# Substitutions in a minibinder against a bacterial anticodon-binding domain

The target is a bacterial anticodon-binding domain-containing protein.

Target sequence: MEGETRVVLRFKPSLAPIKAAVLPLVKKDGMPDIAHRIYDELRGRFTMFYDDGGSIGRRYRRQDEAGTPFAITVDGQTTQDGTVTVRHRDTLAQDRVDAGALAAYLTERLEG

Starting binder: QTFGEVILEEIEKVKDKSLREIFRNGVLAVIKKKGSLSDEDFEEYFADLISKDVKANQVFLDLDNGYLIWERSQ

Here is the predicted structure of the unmutated complex.
Amino acid sequence: MEGETRVVLRFKPSLAPIKAAVLPLVKKDGMPDIAHRIYDELRGRFTMFYDDGGSIGRRYRRQDEAGTPFAITVDGQTTQDGTVTVRHRDTLAQDRVDAGALAAYLTERLEG
Amino acid sequence: QTFGEVILEEIEKVKDKSLREIFRNGVLAVIKKKGSLSDEDFEEYFADLISKDVKANQVFLDLDNGYLIWERSQ
Repeated sequence: MEGETRVVLRFKPSLAPIKAAVLPLVKKDGMPDIAHRIYDELRGRFTMFYDDGGSIGRRYRRQDEAGTPFAITVDGQTTQDGTVTVRHRDTLAQDRVDAGALAAYLTERLEG
Repeated sequence: QTFGEVILEEIEKVKDKSLREIFRNGVLAVIKKKGSLSDEDFEEYFADLISKDVKANQVFLDLDNGYLIWERSQ
């Protein structure tokens, strides 16, 4: 690819090399530990990526460039109530999802 | 537009007056000290607040997403 002007690869979710990324928002207050646990639990079923490098926006952009359809962000609310933010590559919509429901969430959206 | 300029514009869309002022004042303080606001500075400055305050956490995510929406539209 020449003239790297593309910022989003829109792989059909079922065909994406990485199905979802798991991202601690910041490296504080147990967010990385929770993110690692989610990554470990899901990687047995889906091709996952863990990324804690740089700002959250840069990590989202890296995943958009890789064609990853979903980004799971472990944030300050996660440490309080166990919910995560799931960012959708194409729409930029953000859903708040119980971490325990992530496998079902991904299964439903990757089948579509 | 720089990251900081876009974030300042997005901050004015925050409905909660107290959080709007907190984020505005914090961003302006970083710019005054460093000359600009990087995305890393933005996260570092607000990391403690967003880890302790659920509403601030959501505002932070909304602001970052606003920048990404703006960036994609360029």

Every statement about binding here rests on a prediction, with structures and outcomes alike computed rather than measured.

## Step 1: E40→D, E43→D, I69→K

In the starting binder, the first reference, E40 forms a salt bridge with target R58, E43 contacts target S55 and I56, and I69 rests on target L92. Predicted affinity is about the same, so the reference stays. The binder sits differently: D43 touches S55, while D40 and K69 have no steady partner. The rearrangement makes the individual substitutions hard to judge.

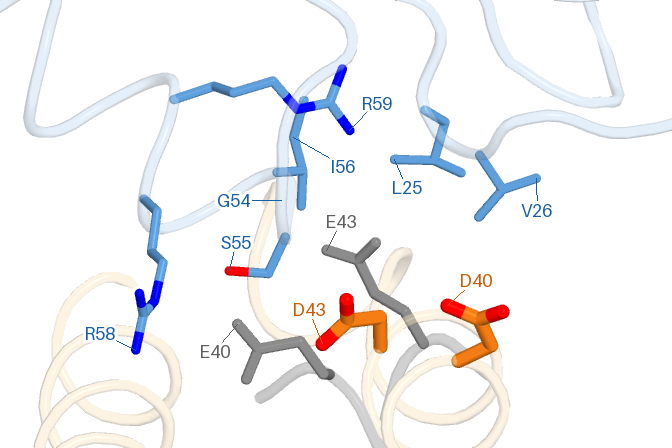
E43→D and E40→D near target S55, I56 and R58, with old side chains gray, new ones orange and target residues blue. Dashes in these pictures mark polar contacts in a single prediction; the text goes by what most predictions agree on, which may be fewer bonds.

## Step 2: E43→D

Binder E43, on helix 3, hydrogen-bonds to the backbone of target I56. Shortening it alone is expected to hurt badly, and the model finds no reliable placement. The charge is unchanged, so reach may matter in this particular sequence background.

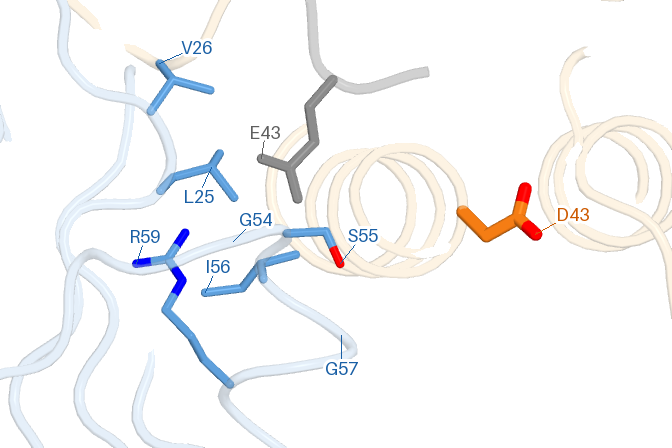
E43→D overlaid on the reference pose, near target S55 and I56.

## Step 3: D39→Q, E43→Q, S51→I

Binder D39 pairs with target R58 and R61, E43 contacts target S55 and I56, and S51 hydrogen-bonds to target D29. The variant is a far poorer predicted binder, with an uncertain position. Removing acids near the target's arginines may contribute, but no substitution is isolated.

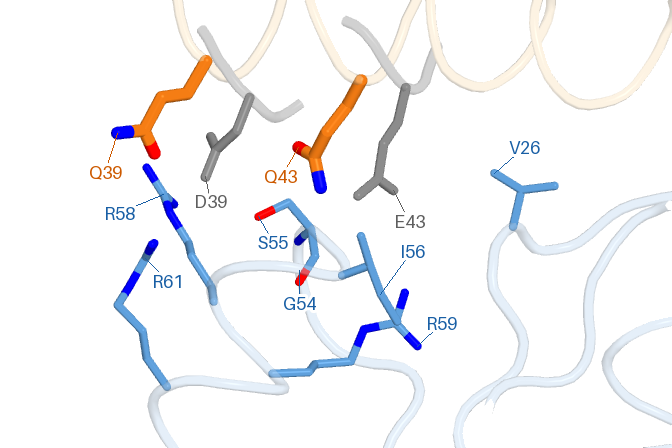
E43→Q and D39→Q overlaid on the reference pose, beside target S55, R58 and R61.

## Step 4: E43→I, N57→S, N65→Y

Binder E43, N57 and N65 hydrogen-bond to the target backbone at I56, G76 and L92, respectively. Replacing them together is predicted to be very damaging. No dependable complex emerges, so the loss of those bonds is only a possible explanation.

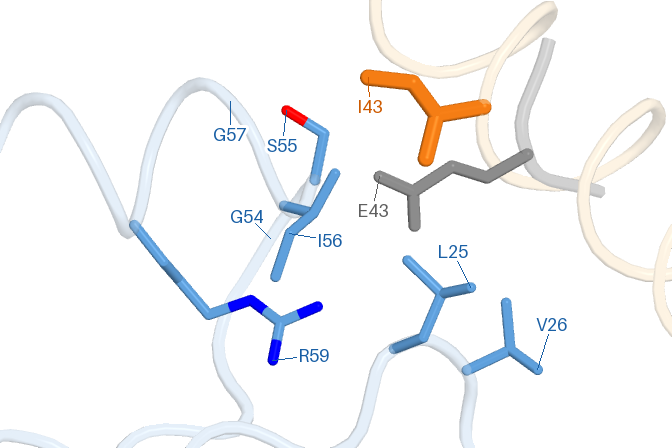
E43→I superimposed on the reference pose, near target V26, S55 and I56.

## Step 5: N57→R

Binder N57, on helix 4, hydrogen-bonds to target D75 and the G76 backbone. With arginine, predicted affinity is much lower. R57 forms a salt bridge with D75 and hydrogen-bonds to target T85 and Q94, but loses G76 and approaches the like-charged target R96. The binder shifts, breaking its hydrogen bonds to target S55 and D29. The long side chain probably disrupts more than it adds.

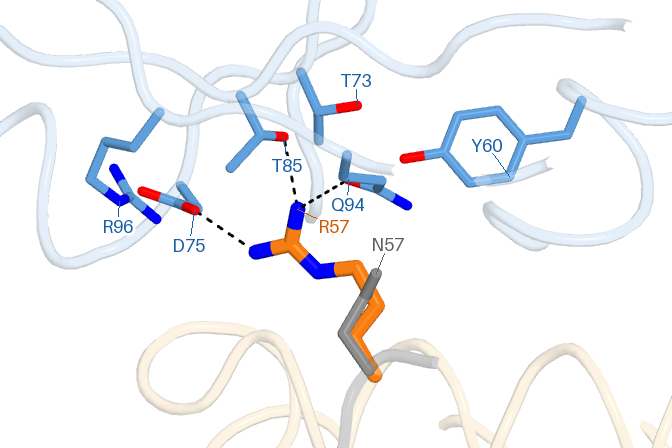
N57→R among target D75, T85, Q94 and R96, with the old binder overlaid on the new pose.

## Step 6: R72→I

Near the binder's C-terminus, R72 pairs with target D64, hydrogen-bonds to the target backbone at R89 and D90, and touches target V8 and L92. Isoleucine is expected to hurt severely. The binder cannot be placed reliably, plausibly because a short hydrocarbon side chain supplies none of those polar bonds.

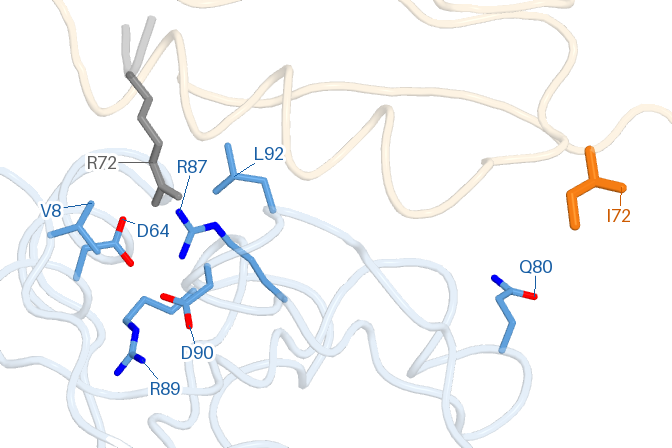
R72→I overlaid on the reference pose, near target D64, R89 and D90.

## Step 7: E40→D, S51→A, D64→I

Binder E40 pairs with target R58, S51 hydrogen-bonds to target D29, and binder D64 lies against target I56. This variant is a better predicted binder and becomes the reference. D40 keeps the salt bridge, A51 touches target K28, and I64 contacts both I56 and target Y60. Binder E43 now also leans on target V26. Replacing an acid beside hydrophobic residues is a plausible source of the gain, although the substitutions share the credit.

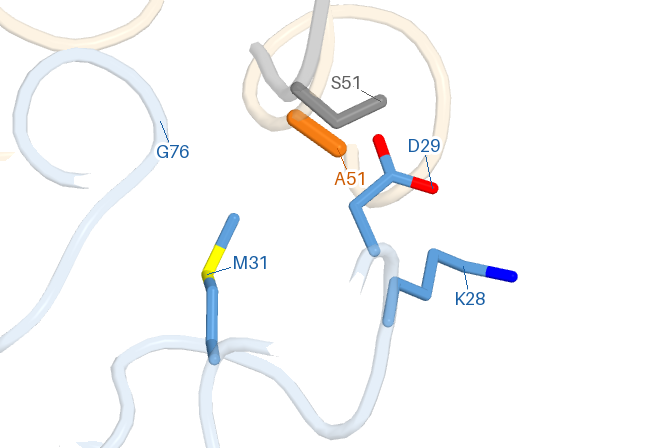
S51→A beside target K28 and D29.

## Step 8: D39→N, V54→K, Y67→A

Binder D39 bonds to target S55 and R58, V54 touches target Q77, and Y67 grazes target R61. Together the substitutions are predicted to be damaging. N39 hydrogen-bonds to R61, K54 still meets Q77, and A67 has no lasting contact. The lost salt bridge to R58 may be responsible, but the other changes cannot be excluded.

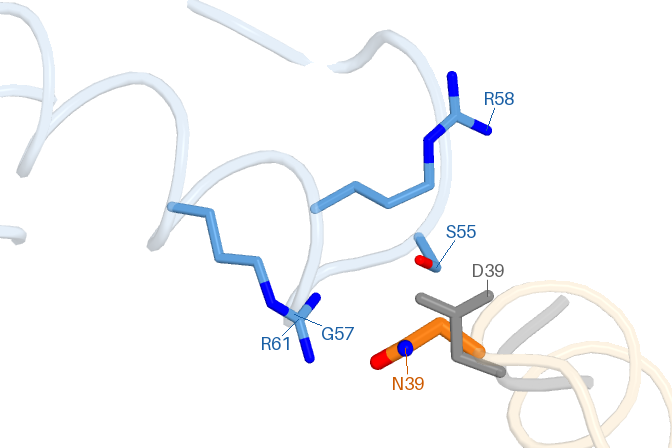
D39→N near target S55, R58 and R61.

## Step 9: N57→Y

In the reference, binder N57 still bonds to target D75 and the G76 backbone. Tyrosine makes a much poorer predicted binder. Y57 hydrogen-bonds to D75 and reaches target L25, but the G76 bond disappears and helix 3 loses contacts with target V26 and K28. As with arginine, extra bulk seems to disturb the wider fit.

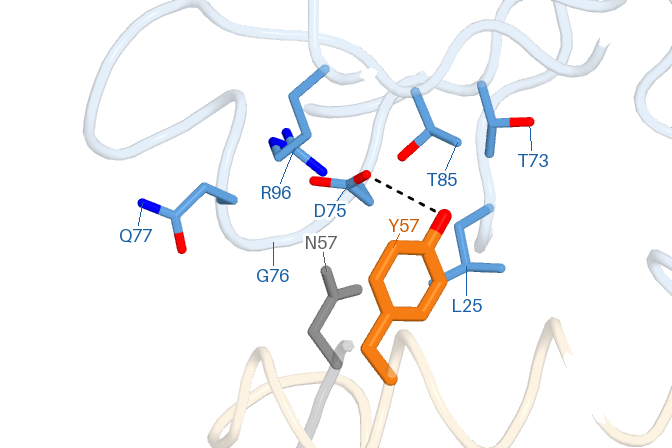
N57→Y among target L25, D75 and G76.

## Step 10: D40→L, E43→F, R72→N

Binder D40 and R72 form salt bridges with target R58 and D64, while E43 bonds to the backbone of target I56. Predicted affinity falls sharply. F43 lies against target V26, S55 and I56 without a hydrogen bond, and L40 and N72 only brush the target. Added nonpolar contact apparently fails to compensate for the lost polar bonds.

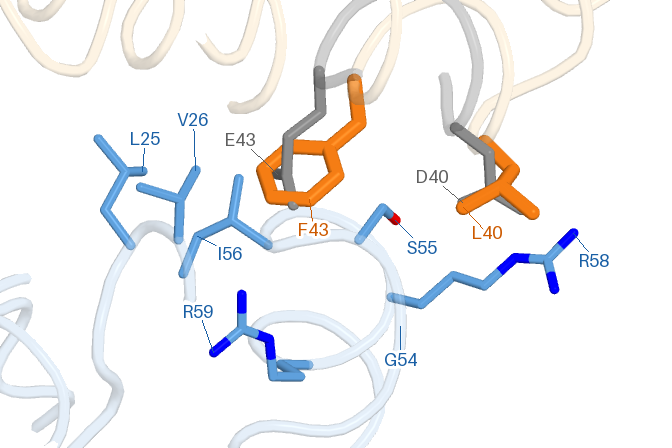
E43→F and D40→L near target V26, S55, I56 and R58.

## Step 11: D40→E

Binder D40 pairs with target R58. Restoring glutamate is predicted to be tolerated, with little change, and the reference keeps D40. E40 retains the salt bridge and rests against target S55 and R58. Either acid seems to serve, suggesting that step 7 owes its gain to position 51, position 64 or both.

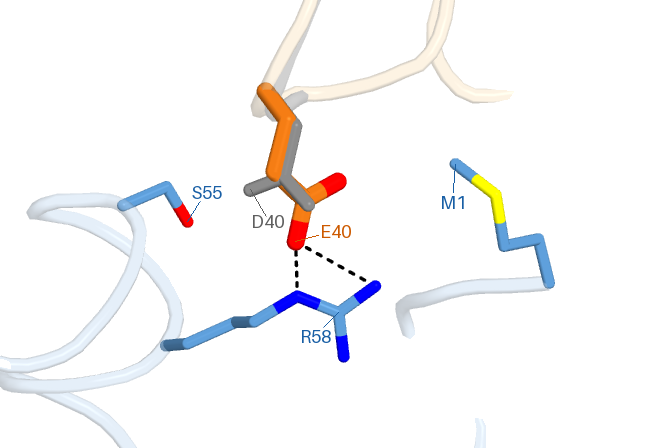
D40→E beside target S55 and R58.

## Step 12: A47→T, N57→H, I69→V

Binder A47 touches target K28, N57 bonds to target D75 and G76, and I69 contacts target L92. The combination is expected to hurt greatly. T47 and V69 keep their partners. H57 bonds to D75 but no longer to the G76 backbone, and binder F60 leaves target L25. Steps 5 and 9 make histidine the likeliest cause, though it is not tested alone.

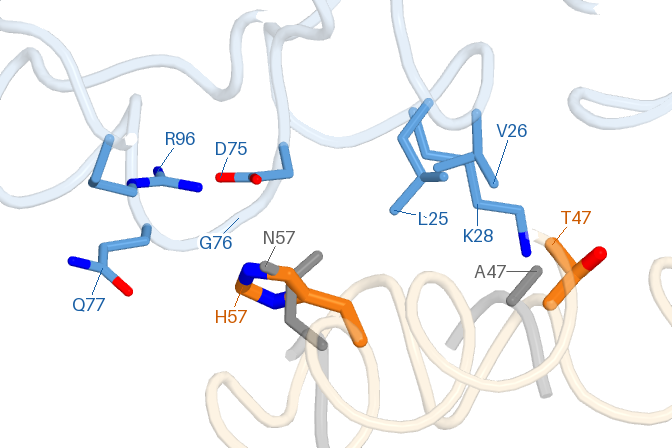
N57→H and A47→T near target K28, D75 and G76.

## Step 13: I50→F

Binder I50, on helix 3, sits against target L25. Phenylalanine is predicted to be highly damaging. F50 finds no steady contact, binder A47 and A51 lose target K28, and binder D48 approaches the like-charged target D29. Both side chains are hydrophobic, so the ring's size or shape is probably the problem.

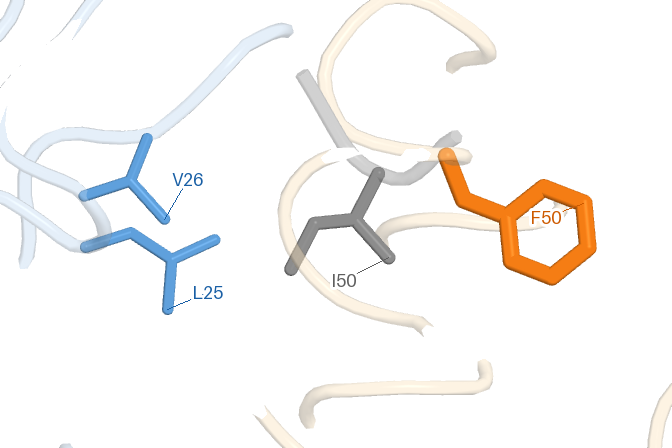
I50→F beside target L25 and V26.

## Step 14: D39→L, E43→Q, R72→M

Binder D39 and R72 pair with target R58 and D64, and E43 bonds to the backbone of target I56. The result is a poorer predicted binder. L39 touches target G57 and R58, Q43 bonds to the target backbone at L25 and I56, and M72 only skims D64. Lost salt bridges may outweigh the new hydrogen bonds, though the effects cannot be separated.

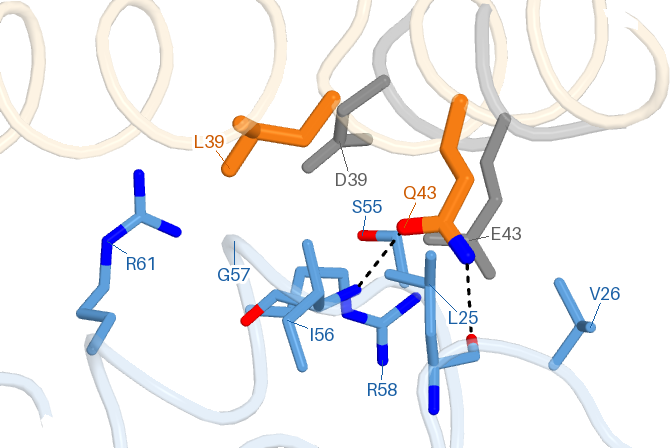
E43→Q and D39→L near target L25, I56, G57 and R58.

## Step 15: I50→Y, A51→N, N65→M

Binder I50 and A51 contact target L25 and K28, while N65 bonds to the backbone of target L92. Predicted affinity is far lower, and the modelled arrangement is too uncertain to interpret. A ring at position 50 is a suspect after step 13, but the other substitutions may also contribute.

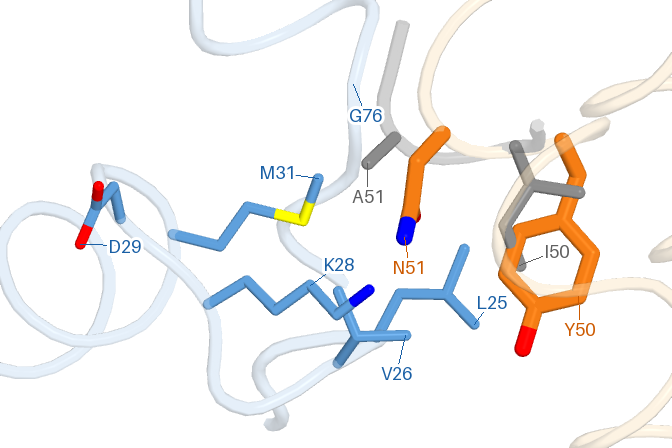
A51→N and I50→Y near target L25, K28 and D29.

## Step 16: D62→S

Binder D62, on helix 4, makes only a glancing contact with target Q94. Serine is expected to hurt. S62 has no steady partner, while binder Q58 gains a hydrogen bond to target Q77. These contacts do not explain the decline.

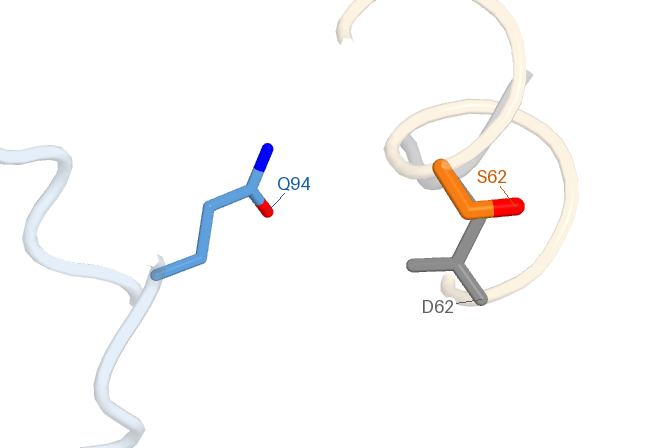
D62→S near target Q94.

## Step 17: E43→D

Binder E43 touches target V26 and S55 and bonds to the I56 backbone. Aspartate is predicted to be advantageous here, and the variant becomes the reference. D43 keeps S55 and the backbone bond, while binder A47 takes up contact with V26. The shorter acid may let helix 3 settle better. The same substitution is predicted to be very damaging in step 2, so its benefit evidently depends on one or more of the changes from step 7.

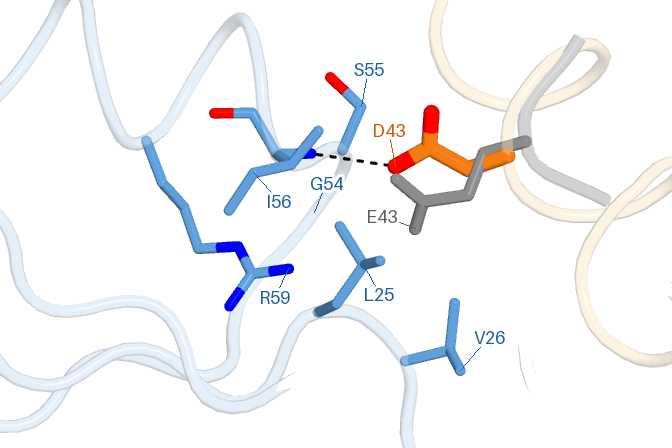
E43→D beside target V26, S55 and I56.

## Step 18: L68→D

Binder L68, on helix 4, rests on target Y60. With aspartate, predicted affinity is higher, and this design becomes the reference. D68 forms salt bridges with target R61 and R87 and touches target L92. An acid probably suits this position because it engages nearby positive charges that leucine cannot pair with.

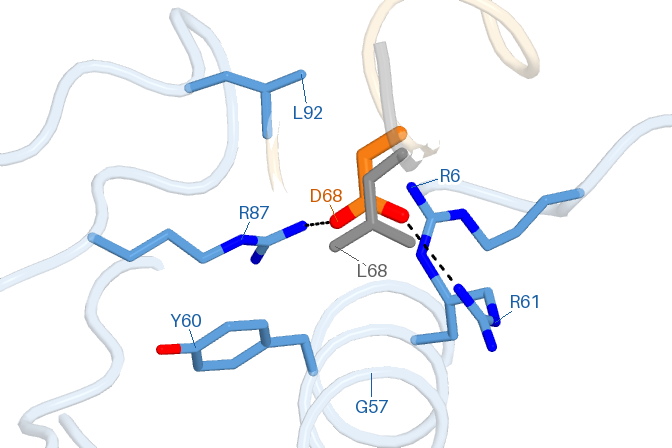
L68→D among target Y60, R61, R87 and L92.

## Step 19: N65→Q

Binder N65 bonds to the backbone of target L92 and touches target Q94. Glutamine leaves predicted affinity essentially unchanged, so the reference keeps N65. Q65 loses the Q94 contact but preserves the hydrogen bond, suggesting that the amide matters more than side-chain length.

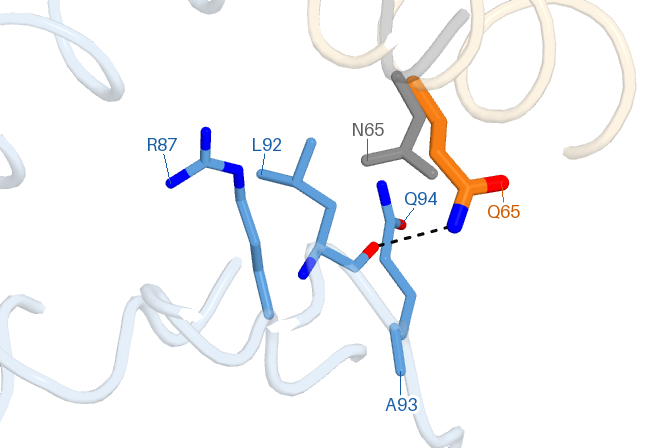
N65→Q near target L92 and Q94.

## The resulting design

The best design is the reference from step 18, carrying E40→D, E43→D, S51→A, D64→I and L68→D. It is a far better predicted binder than the start, and its interface is modelled with confidence.

Final binder: QTFGEVILEEIEKVKDKSLREIFRNGVLAVIKKKGSLSDDDFDEYFADLIAKDVKANQVFLDLINGYDIWERSQ

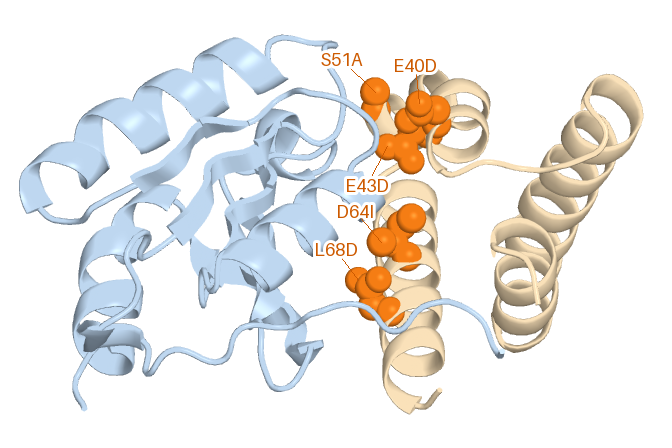
The final complex, with the target pale blue, the binder pale orange and side chains that differ from the start as orange spheres.

## What this target wants from a binder

The predictions favor acids facing the target's arginines: binder D39 and D40 toward target R61 and R58, and D68 toward target R61 and R87. Either acid serves at position 40. At position 43 they favor an acid that bonds to the backbone of target I56, with the better length depending on the surrounding sequence.

At the nonpolar contacts, the favored design uses aliphatic side chains: binder I50 on target L25, I64 on target I56 and Y60, and small A47 and A51 against target K28. The contributions of A51 and I64 are not separated.

Along helix 4, the predictions favor polar side chains that reach the target backbone: N57 at target G76, an amide at position 65 at target L92, and R72 at target R89, with its salt bridge to target D64. Binder D62, which bonds to target Q94 in the final model, is preferred to serine.

They disfavor bulky replacements for N57, aromatic rings at position 50, loss of R72, and combinations that remove acids from positions 39, 40 and 43. New contacts alone are no sign of higher predicted affinity when existing bonds are lost to make them.